# Nanobody variants against a helix-turn-helix protein

The target is a helix-turn-helix domain-containing protein from Actinomycetota.

Target sequence: MPARFVSIADVAETLSISSRQAYGLVTSGELPAIKVGKSWRIELTELEAYIQRQYADSQARVAAGDFGDEDER

Starting nanobody, numbered sequentially: QVQLQESGGGLVQAGGSLRLSCAASGNISSIILTGWYRQAPGKERELVASIFSSGGTYYADSVKGRFTISRDNAKNTVYLQMNSLKPEDTAVYYCAALVVRPSGDSEYWFRLKRYWGQGTQVTVSS

Co-folded model of the target and the binder:
Amino acid sequence: MPARFVSIADVAETLSISSRQAYGLVTSGELPAIKVGKSWRIELTELEAYIQRQYADSQARVAAGDFGDEDER
Amino acid sequence: QVQLQESGGGLVQAGGSLRLSCAASGNISSIILTGWYRQAPGKERELVASIFSSGGTYYADSVKGRFTISRDNAKNTVYLQMNSLKPEDTAVYYCAALVVRPSGDSEYWFRLKRYWGQGTQVTVSS
């Protein structure tokens, strides 16, 4: 299947975090991504996997708001 | 253009069950995840359950073991089966979906957009 990519801006919007925070996830390797030239490419499967990992915390640290409301709800 | 339509809400006595449906229609390439949220009067909206395109699920602690999320791919519909309902489950329930759409003419670039339904009231009487 052909790879499908989104930008850092799309990650930031999806996770309801700042662009700086999304950039940090990518550069730290917490969200695997490929840099091509000046642009980061985040494969949709990696973003889905990241979101699932955040929810898989058995202690339910952030049960509500991980998607879209991480910092505020 | 994408539309989400919730149904299945209503009035039920404590201990009862309801099944909510969220039907997606419109210009959809795929859906990464669908979630059910709820908002009670005077409270913030909270995530209740999610189902990922891969089949993984998530439940808030307050509903674990009582609520089940599932998906019917043929109908593009996500369900929330709510059992052993309690008065504190009373809220407006919203579905939301992260929808994948092509970005311009590219074969490789996509955009994600969250769409919300209009909500369905669930009222649990004691």

All structures, and all effects of mutations on binding, are computed rather than measured.

## Phe52Tyr

Binder Phe52, in CDR2, lies against Glu48, Ile51, Gln52 and Tyr55 of a target helix. Phe52Tyr is predicted to impair binding severely, so the starting design remains the incumbent, the best so far. The variant has no reliable pose, but the site may lack room for an added hydroxyl.

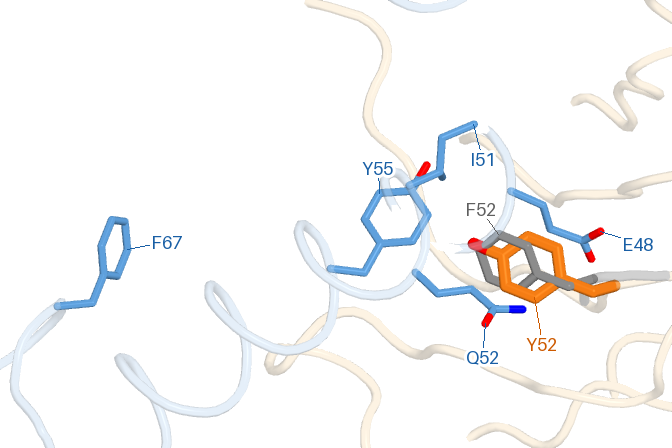
Phe52Tyr, with the old side chain gray, the new one orange, and target residues including Glu48, Ile51 and Tyr55 blue. Dashes in these pictures mark polar contacts in a single prediction; the description keeps to bonds found in a majority of the models.

## Ser53Thr, Ser54Leu and Tyr58Trp

In CDR2, both serines hydrogen-bond to target Glu48, Ser54 also bonds to target Gln52, and Tyr58 contacts target Tyr55. With Ser53Thr, Ser54Leu and Tyr58Trp, predicted affinity decreases sharply. The complex cannot be modelled reliably; lost hydrogen bonds and added bulk are both plausible causes.

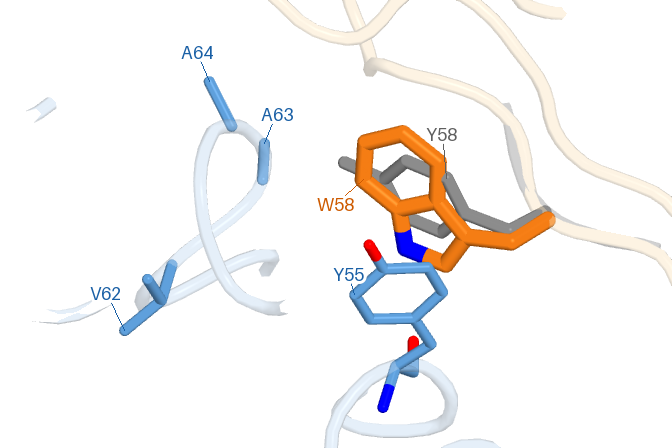
Tyr58Trp, overlaid on the incumbent's pose, near target Tyr55 and Val62.

## Phe110Tyr

Phe110Tyr alters a CDR3 residue that rests on target Arg4 and pairs its backbone with that of target Phe5. Predicted affinity is essentially unchanged, and the incumbent stays. Tyrosine keeps both interactions, suggesting that its hydroxyl is tolerated, although some CDR2 hydrogen bonds to target Glu48 disappear.

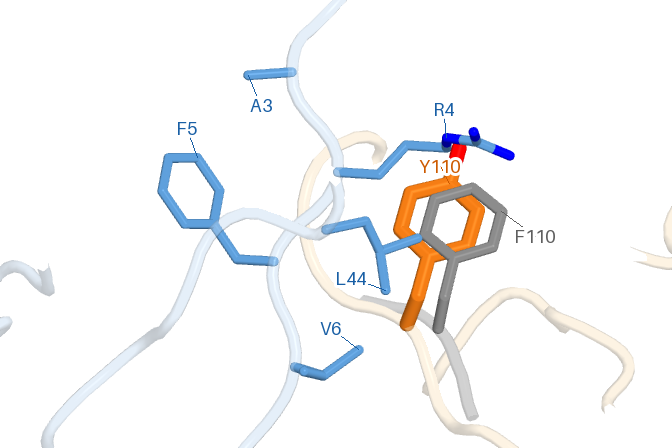
Phe110Tyr beside target Arg4 and Phe5.

## Tyr58Asn, Leu98Val and Val100Ala

Tyr58Asn, Leu98Val and Val100Ala shorten side chains that contact target Tyr55, Thr14 and Leu44, respectively. The combination is computed to be roughly neutral and is not kept. Binder Asn58 retains its partner, while Val98 and Ala100 only graze the target. The pose shifts, bringing binder Lys64 onto target Gln59 and binder Leu112 onto target Asp10, which may offset the lost packing.

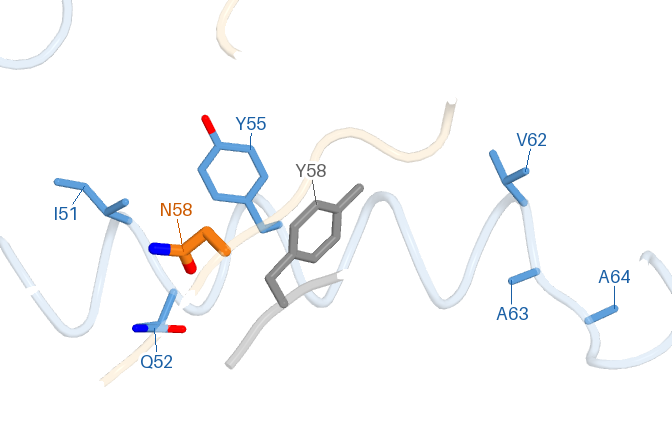
Tyr58Asn near target Ile51, Gln52 and Tyr55.

## Phe52Asp and Tyr58Phe

Phe52Asp and Tyr58Phe replace CDR2 rings that both touch target Tyr55. The pair is computed to be highly unfavorable and yields no dependable pose. Aspartate is the likelier cause, since it removes nonpolar cover from target Ile51 and puts a negative charge near target Glu48.

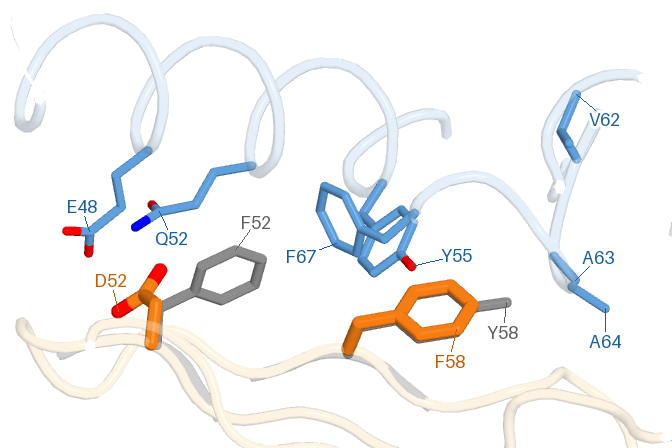
Phe52Asp and Tyr58Phe, overlaid on the incumbent's pose, near target Glu48, Gln52 and Tyr55.

## Trp109Glu

Trp109 in CDR3 spreads across target Phe5, Val6, Ser7 and Arg41. Trp109Glu is predicted to impair binding. Glutamate forms a salt bridge with target Arg41 but loses the other partners, so the charge pair apparently cannot replace a broad aromatic surface.

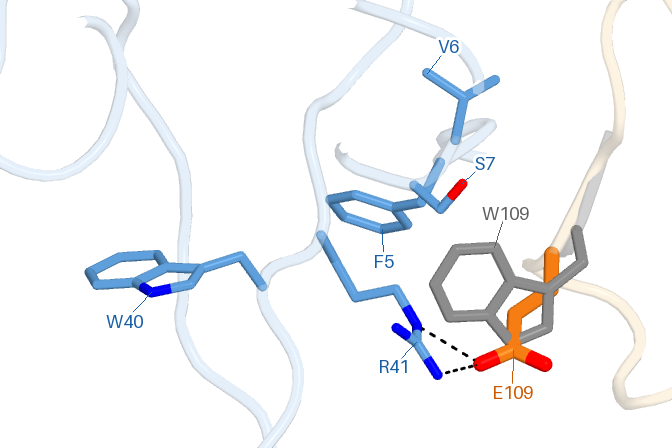
Trp109Glu with target Phe5, Val6, Ser7 and Arg41.

## Phe52Met and Phe110Trp

This variant combines Phe52Met, at the contact around target Ile51, with Phe110Trp, at the contact with target Arg4 and Phe5. Predicted affinity decreases greatly, and the binder's placement becomes uncertain. Flexible methionine may substitute poorly for a flat ring, though the tryptophan could also contribute.

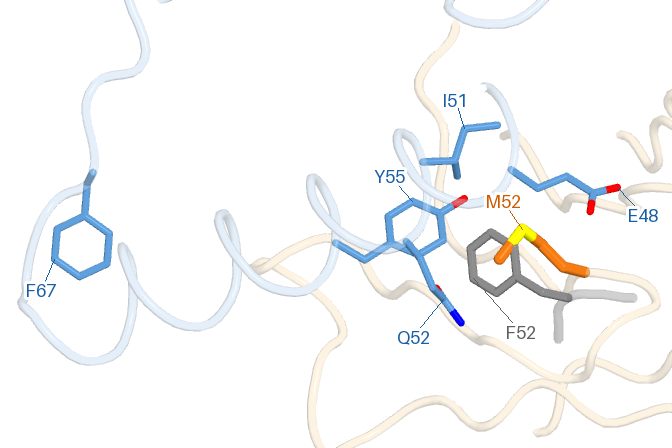
Phe52Met near target Glu48, Ile51, Gln52 and Tyr55.

## Leu33Tyr, Tyr108Glu and Leu112Asp

Binder Leu33 touches target Ile51, binder Tyr108 shares a backbone hydrogen bond with target Phe5, and binder Leu112 nestles among target Val6, Thr14 and Leu44. Together, Leu33Tyr, Tyr108Glu and Leu112Asp are computed to be strongly unfavorable. No trustworthy pose emerges. Burying aspartate in a largely nonpolar patch is one plausible penalty.

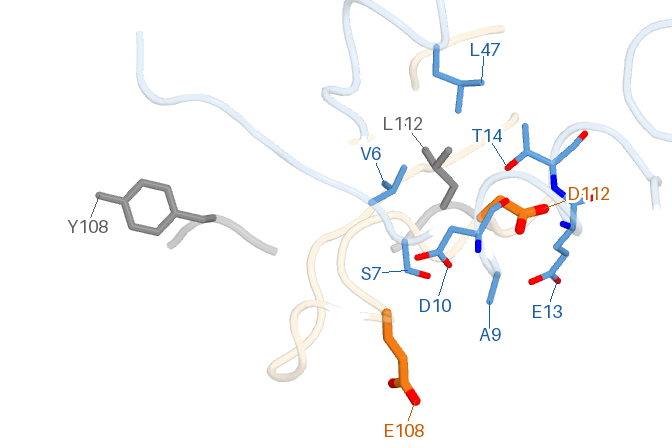
Leu112Asp and Tyr108Glu, overlaid on the incumbent's pose, near target Val6, Asp10 and Thr14.

## Arg111Ile

Arg111 in CDR3 forms a salt bridge with target Asp10. With Arg111Ile, predicted affinity decreases and the pose is uncertain. Isoleucine cannot make the charge pair, which probably helps position the loop in the starting design.

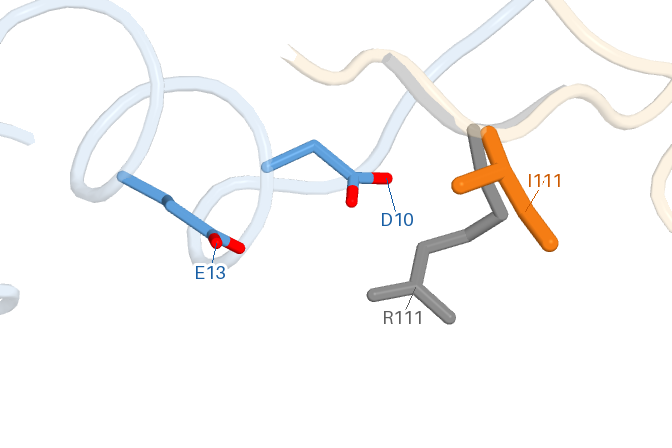
Arg111Ile near target Asp10 and Glu13.

## Tyr58Thr and Trp109Phe

Tyr58Thr shrinks the partner of target Tyr55, and Trp109Phe shrinks the ring spanning target Phe5, Val6, Ser7 and Arg41. The pair is predicted to improve binding, and this variant becomes the incumbent.

Binder Thr58 still meets target Tyr55, and binder Phe109 keeps target Phe5 and Arg41. In a shifted pose, the backbone of binder Leu112 hydrogen-bonds to target Asp10, and binder Arg114 bonds to the backbone of target Glu13, while some CDR2 contacts are lost. The smaller side chains may let CDR3 settle better, but neither mutation is tested alone.

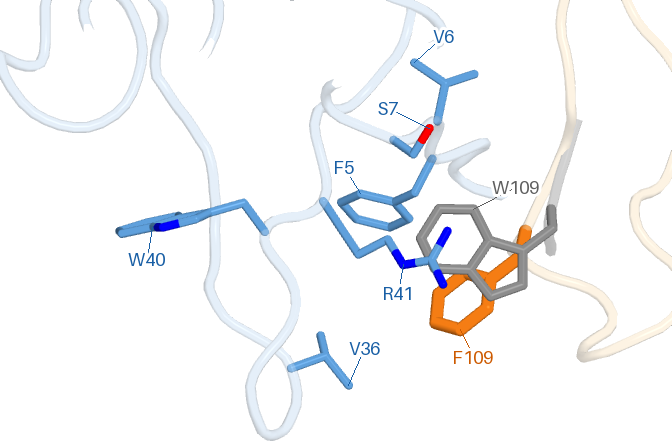
Trp109Phe with target Phe5, Val36 and Arg41.

## Phe52Tyr and Tyr59Leu

Binder Phe52 now contacts target Glu48, Ile51 and Gln52, while binder Tyr59 only brushes target Tyr55. Phe52Tyr with Tyr59Leu is computed to be unfavorable. Tyr52 keeps target Ile51 and hydrogen-bonds to the backbone of target Thr14, whereas Leu59 finds no lasting partner. Binder Leu47 and Leu112 lose target Tyr55 and Leu44, respectively, which may outweigh the new bond.

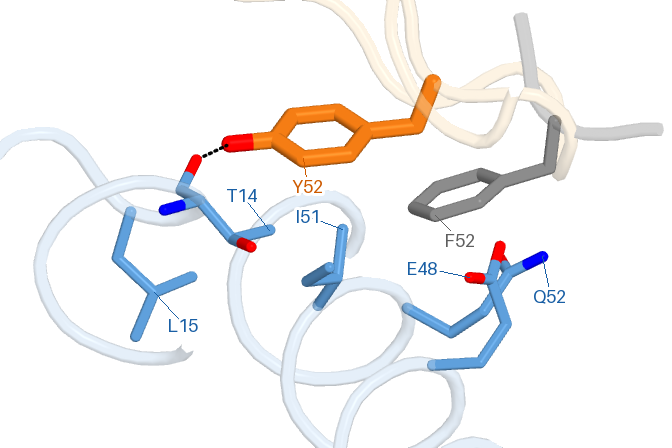
Phe52Tyr with target Thr14, Glu48 and Ile51.

## Ile32Phe, Ser53Asp and Phe110Tyr

In the incumbent, CDR1 Ile32 touches target Leu44, binder Ser53 has no stable partner, and binder Phe110 engages target Arg4 and Phe5. With Ile32Phe, Ser53Asp and Phe110Tyr, predicted affinity increases, and all three are carried forward.

Phe32 reaches target Leu44, Leu47 and Glu48. Target Arg4 gains a salt bridge from binder Asp53 and a hydrogen bond from binder Ser30, while Tyr110 preserves the old ring's contacts. Since Phe110Tyr was neutral earlier, the wider packing and new charge pair are the likelier contributors.

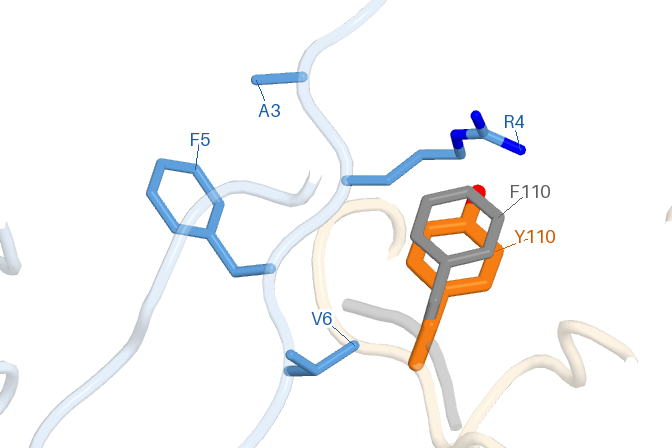
Phe110Tyr alongside target Ala3, Arg4, Phe5 and Val6.

## Ser54Tyr, Gly56Val and Phe109Ile

Binder Ser54 hydrogen-bonds to target Glu48, Gly56 skims target Glu48 and Gln52, and Phe109 contacts target Phe5, Val36 and Arg41. Combined, Ser54Tyr, Gly56Val and Phe109Ile are predicted to impair binding greatly. The larger CDR2 residues lean on the target helix, but Ile109 retains only target Arg41. The pose also moves, separating binder Ser30 and Asp53 from target Arg4. These losses probably exceed the added packing.

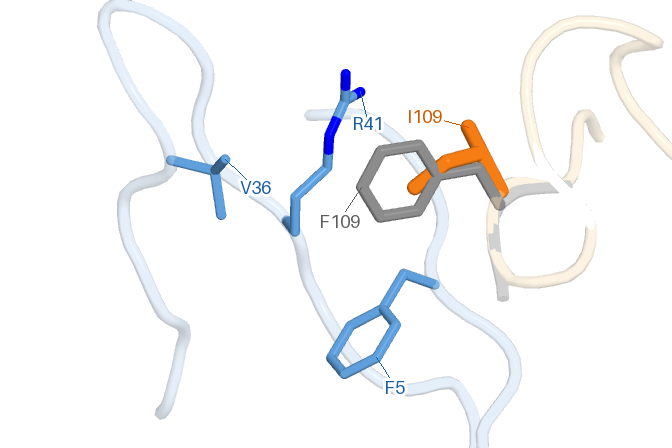
Phe109Ile with target Phe5, Val36 and Arg41.

## Ser54Asp, Tyr108Ser and Tyr110Asp

Ser54Asp replaces a hydrogen-bond partner of target Glu48, while Tyr108Ser and Tyr110Asp alter the segment paired with the backbone of target Phe5. Predicted affinity decreases steeply, leaving no well-defined pose. Asp54 may repel target Glu48, and removing the rings may loosen CDR3 and its hold on target Arg4.

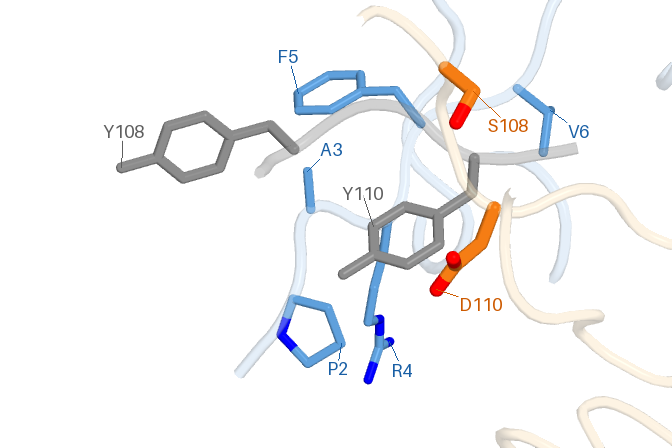
Tyr110Asp and Tyr108Ser near target Ala3, Arg4 and Phe5.

## Arg101Tyr

Arg101 in CDR3 makes no persistent contact with the target. Arg101Tyr is computed to be favorable and joins the incumbent. Tyrosine has no stable partner either, although binder Arg114 gains a salt bridge with target Glu13. Direct contacts at position 101 do not explain the result; an effect on loop shape is possible.

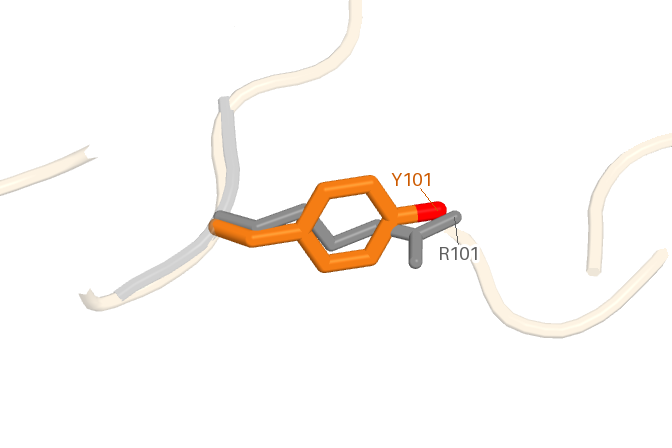
Arg101Tyr, with no target residue near enough to be drawn.

## Phe52His, Thr57Tyr and Leu112Asn

Binder Phe52 covers target Glu48 and Ile51, Thr57 grazes target Gln52, and Leu112 sits among target Val6, Asp10 and Leu44. The combination of Phe52His, Thr57Tyr and Leu112Asn is computed to be very unfavorable. Its pose is unresolved, but making two hydrophobic interface residues polar is a likely cause.

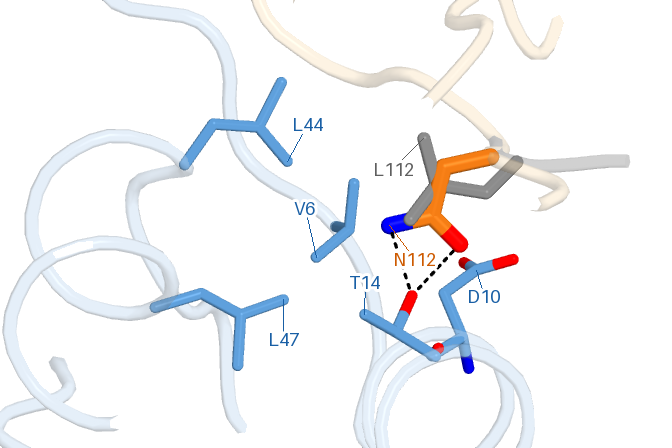
Leu112Asn near target Val6, Asp10 and Leu44.

## Phe32Ile, Tyr59Gln and Tyr110Trp

Phe32Ile reverts the residue lying on target Leu44, Leu47 and Glu48. It comes with Tyr59Gln, at the fringe of target Tyr55, and Tyr110Trp, against target Arg4 and Phe5. Predicted affinity decreases. Gln59 and Trp110 keep their predecessors' contacts, but Ile32 scarcely reaches the target, and the salt bridges of binder Asp53 and Arg114 break. A restored bridge from binder Arg111 to target Asp10 apparently cannot compensate.

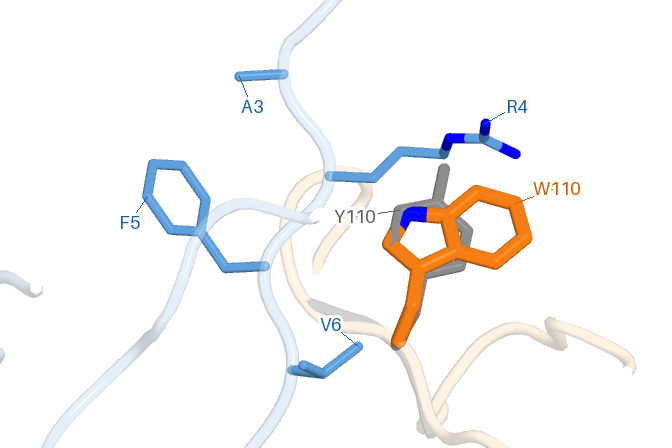
Tyr110Trp beside target Arg4 and Phe5.

## Leu112Lys

Binder Leu112 contacts target Val6, Asp10 and Leu44, with a backbone hydrogen bond to the aspartate. Leu112Lys alone is predicted to impair binding severely. No credible pose results, but the site appears to need a nonpolar side chain despite the nearby acid, consistent with the aspartate and asparagine variants.

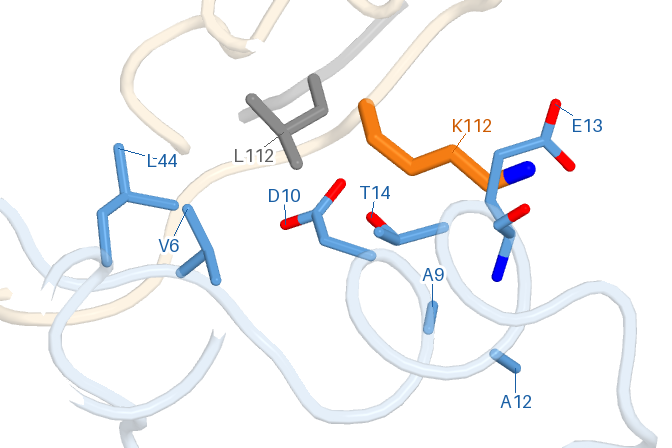
Leu112Lys, overlaid on the incumbent's pose, near target Val6, Asp10 and Leu44.

## Phe52His, Tyr108His and Phe109Ile

Phe52His changes the ring on target Glu48 and Ile51, Tyr108His a backbone partner of target Phe5, and Phe109Ile the ring on target Phe5, Val36 and Arg41. A large decrease in predicted affinity follows, and the binder cannot be placed reliably. Poorer packing at positions 52 and 109 would fit earlier variants, though the contributions cannot be separated.

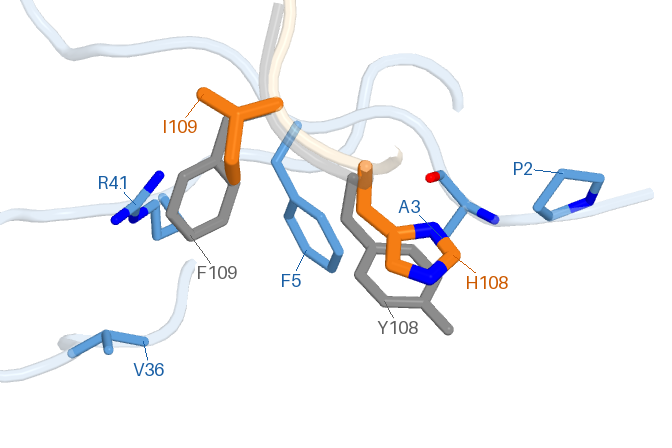
Tyr108His and Phe109Ile near target Phe5, Val36 and Arg41.

## The resulting design and the target's preferences

The best design carries Ile32Phe, Ser53Asp, Tyr58Thr, Arg101Tyr, Trp109Phe and Phe110Tyr. Its predicted affinity is much higher than that of the starting nanobody, and its interface is modelled with confidence.

Final sequence: QVQLQESGGGLVQAGGSLRLSCAASGNISSIFLTGWYRQAPGKERELVASIFDSGGTTYADSVKGRFTISRDNAKNTVYLQMNSLKPEDTAVYYCAALVVYPSGDSEYFYRLKRYWGQGTQVTVSS

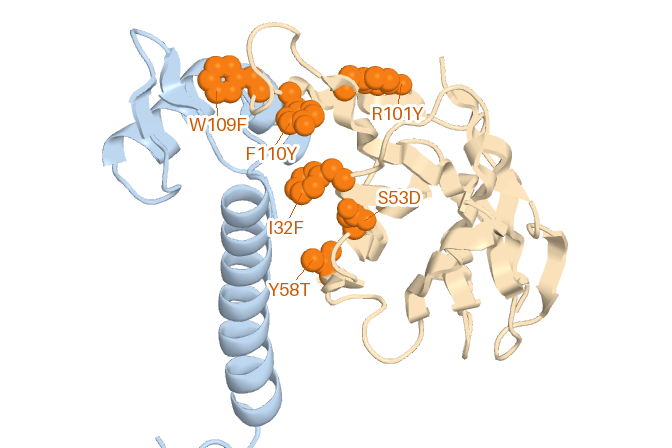
The final complex, with the target pale blue, the binder pale orange, and side chains that differ from the start as orange spheres.

The predictions favor a CDR3 whose backbone at positions 108 and 110 pairs with target Phe5, with phenylalanine at 109 against target Phe5, Val36 and Arg41, and an aromatic ring at 110 on target Arg4. They also favor hydrophobic packing from binder Leu112 on target Val6 and Leu44, binder Phe32 on target Leu44 and Leu47, and binder Phe52 on target Ile51.

Around this core, the favored design pairs binder Asp53 with target Arg4, binder Arg114 with target Glu13, and binder Ser54 with target Glu48. A small polar residue suffices at binder position 58, and tyrosine is preferred to arginine at 101.

The predictions argue against replacing binder Phe52, even with tyrosine, putting a charged or polar residue at 112, or removing the ring at 109. Bulk or negative charge at 54 also looks risky, although it appears only alongside other mutations. On this target, a new salt bridge or hydrogen bond is not expected to make up for lost hydrophobic packing at these core positions.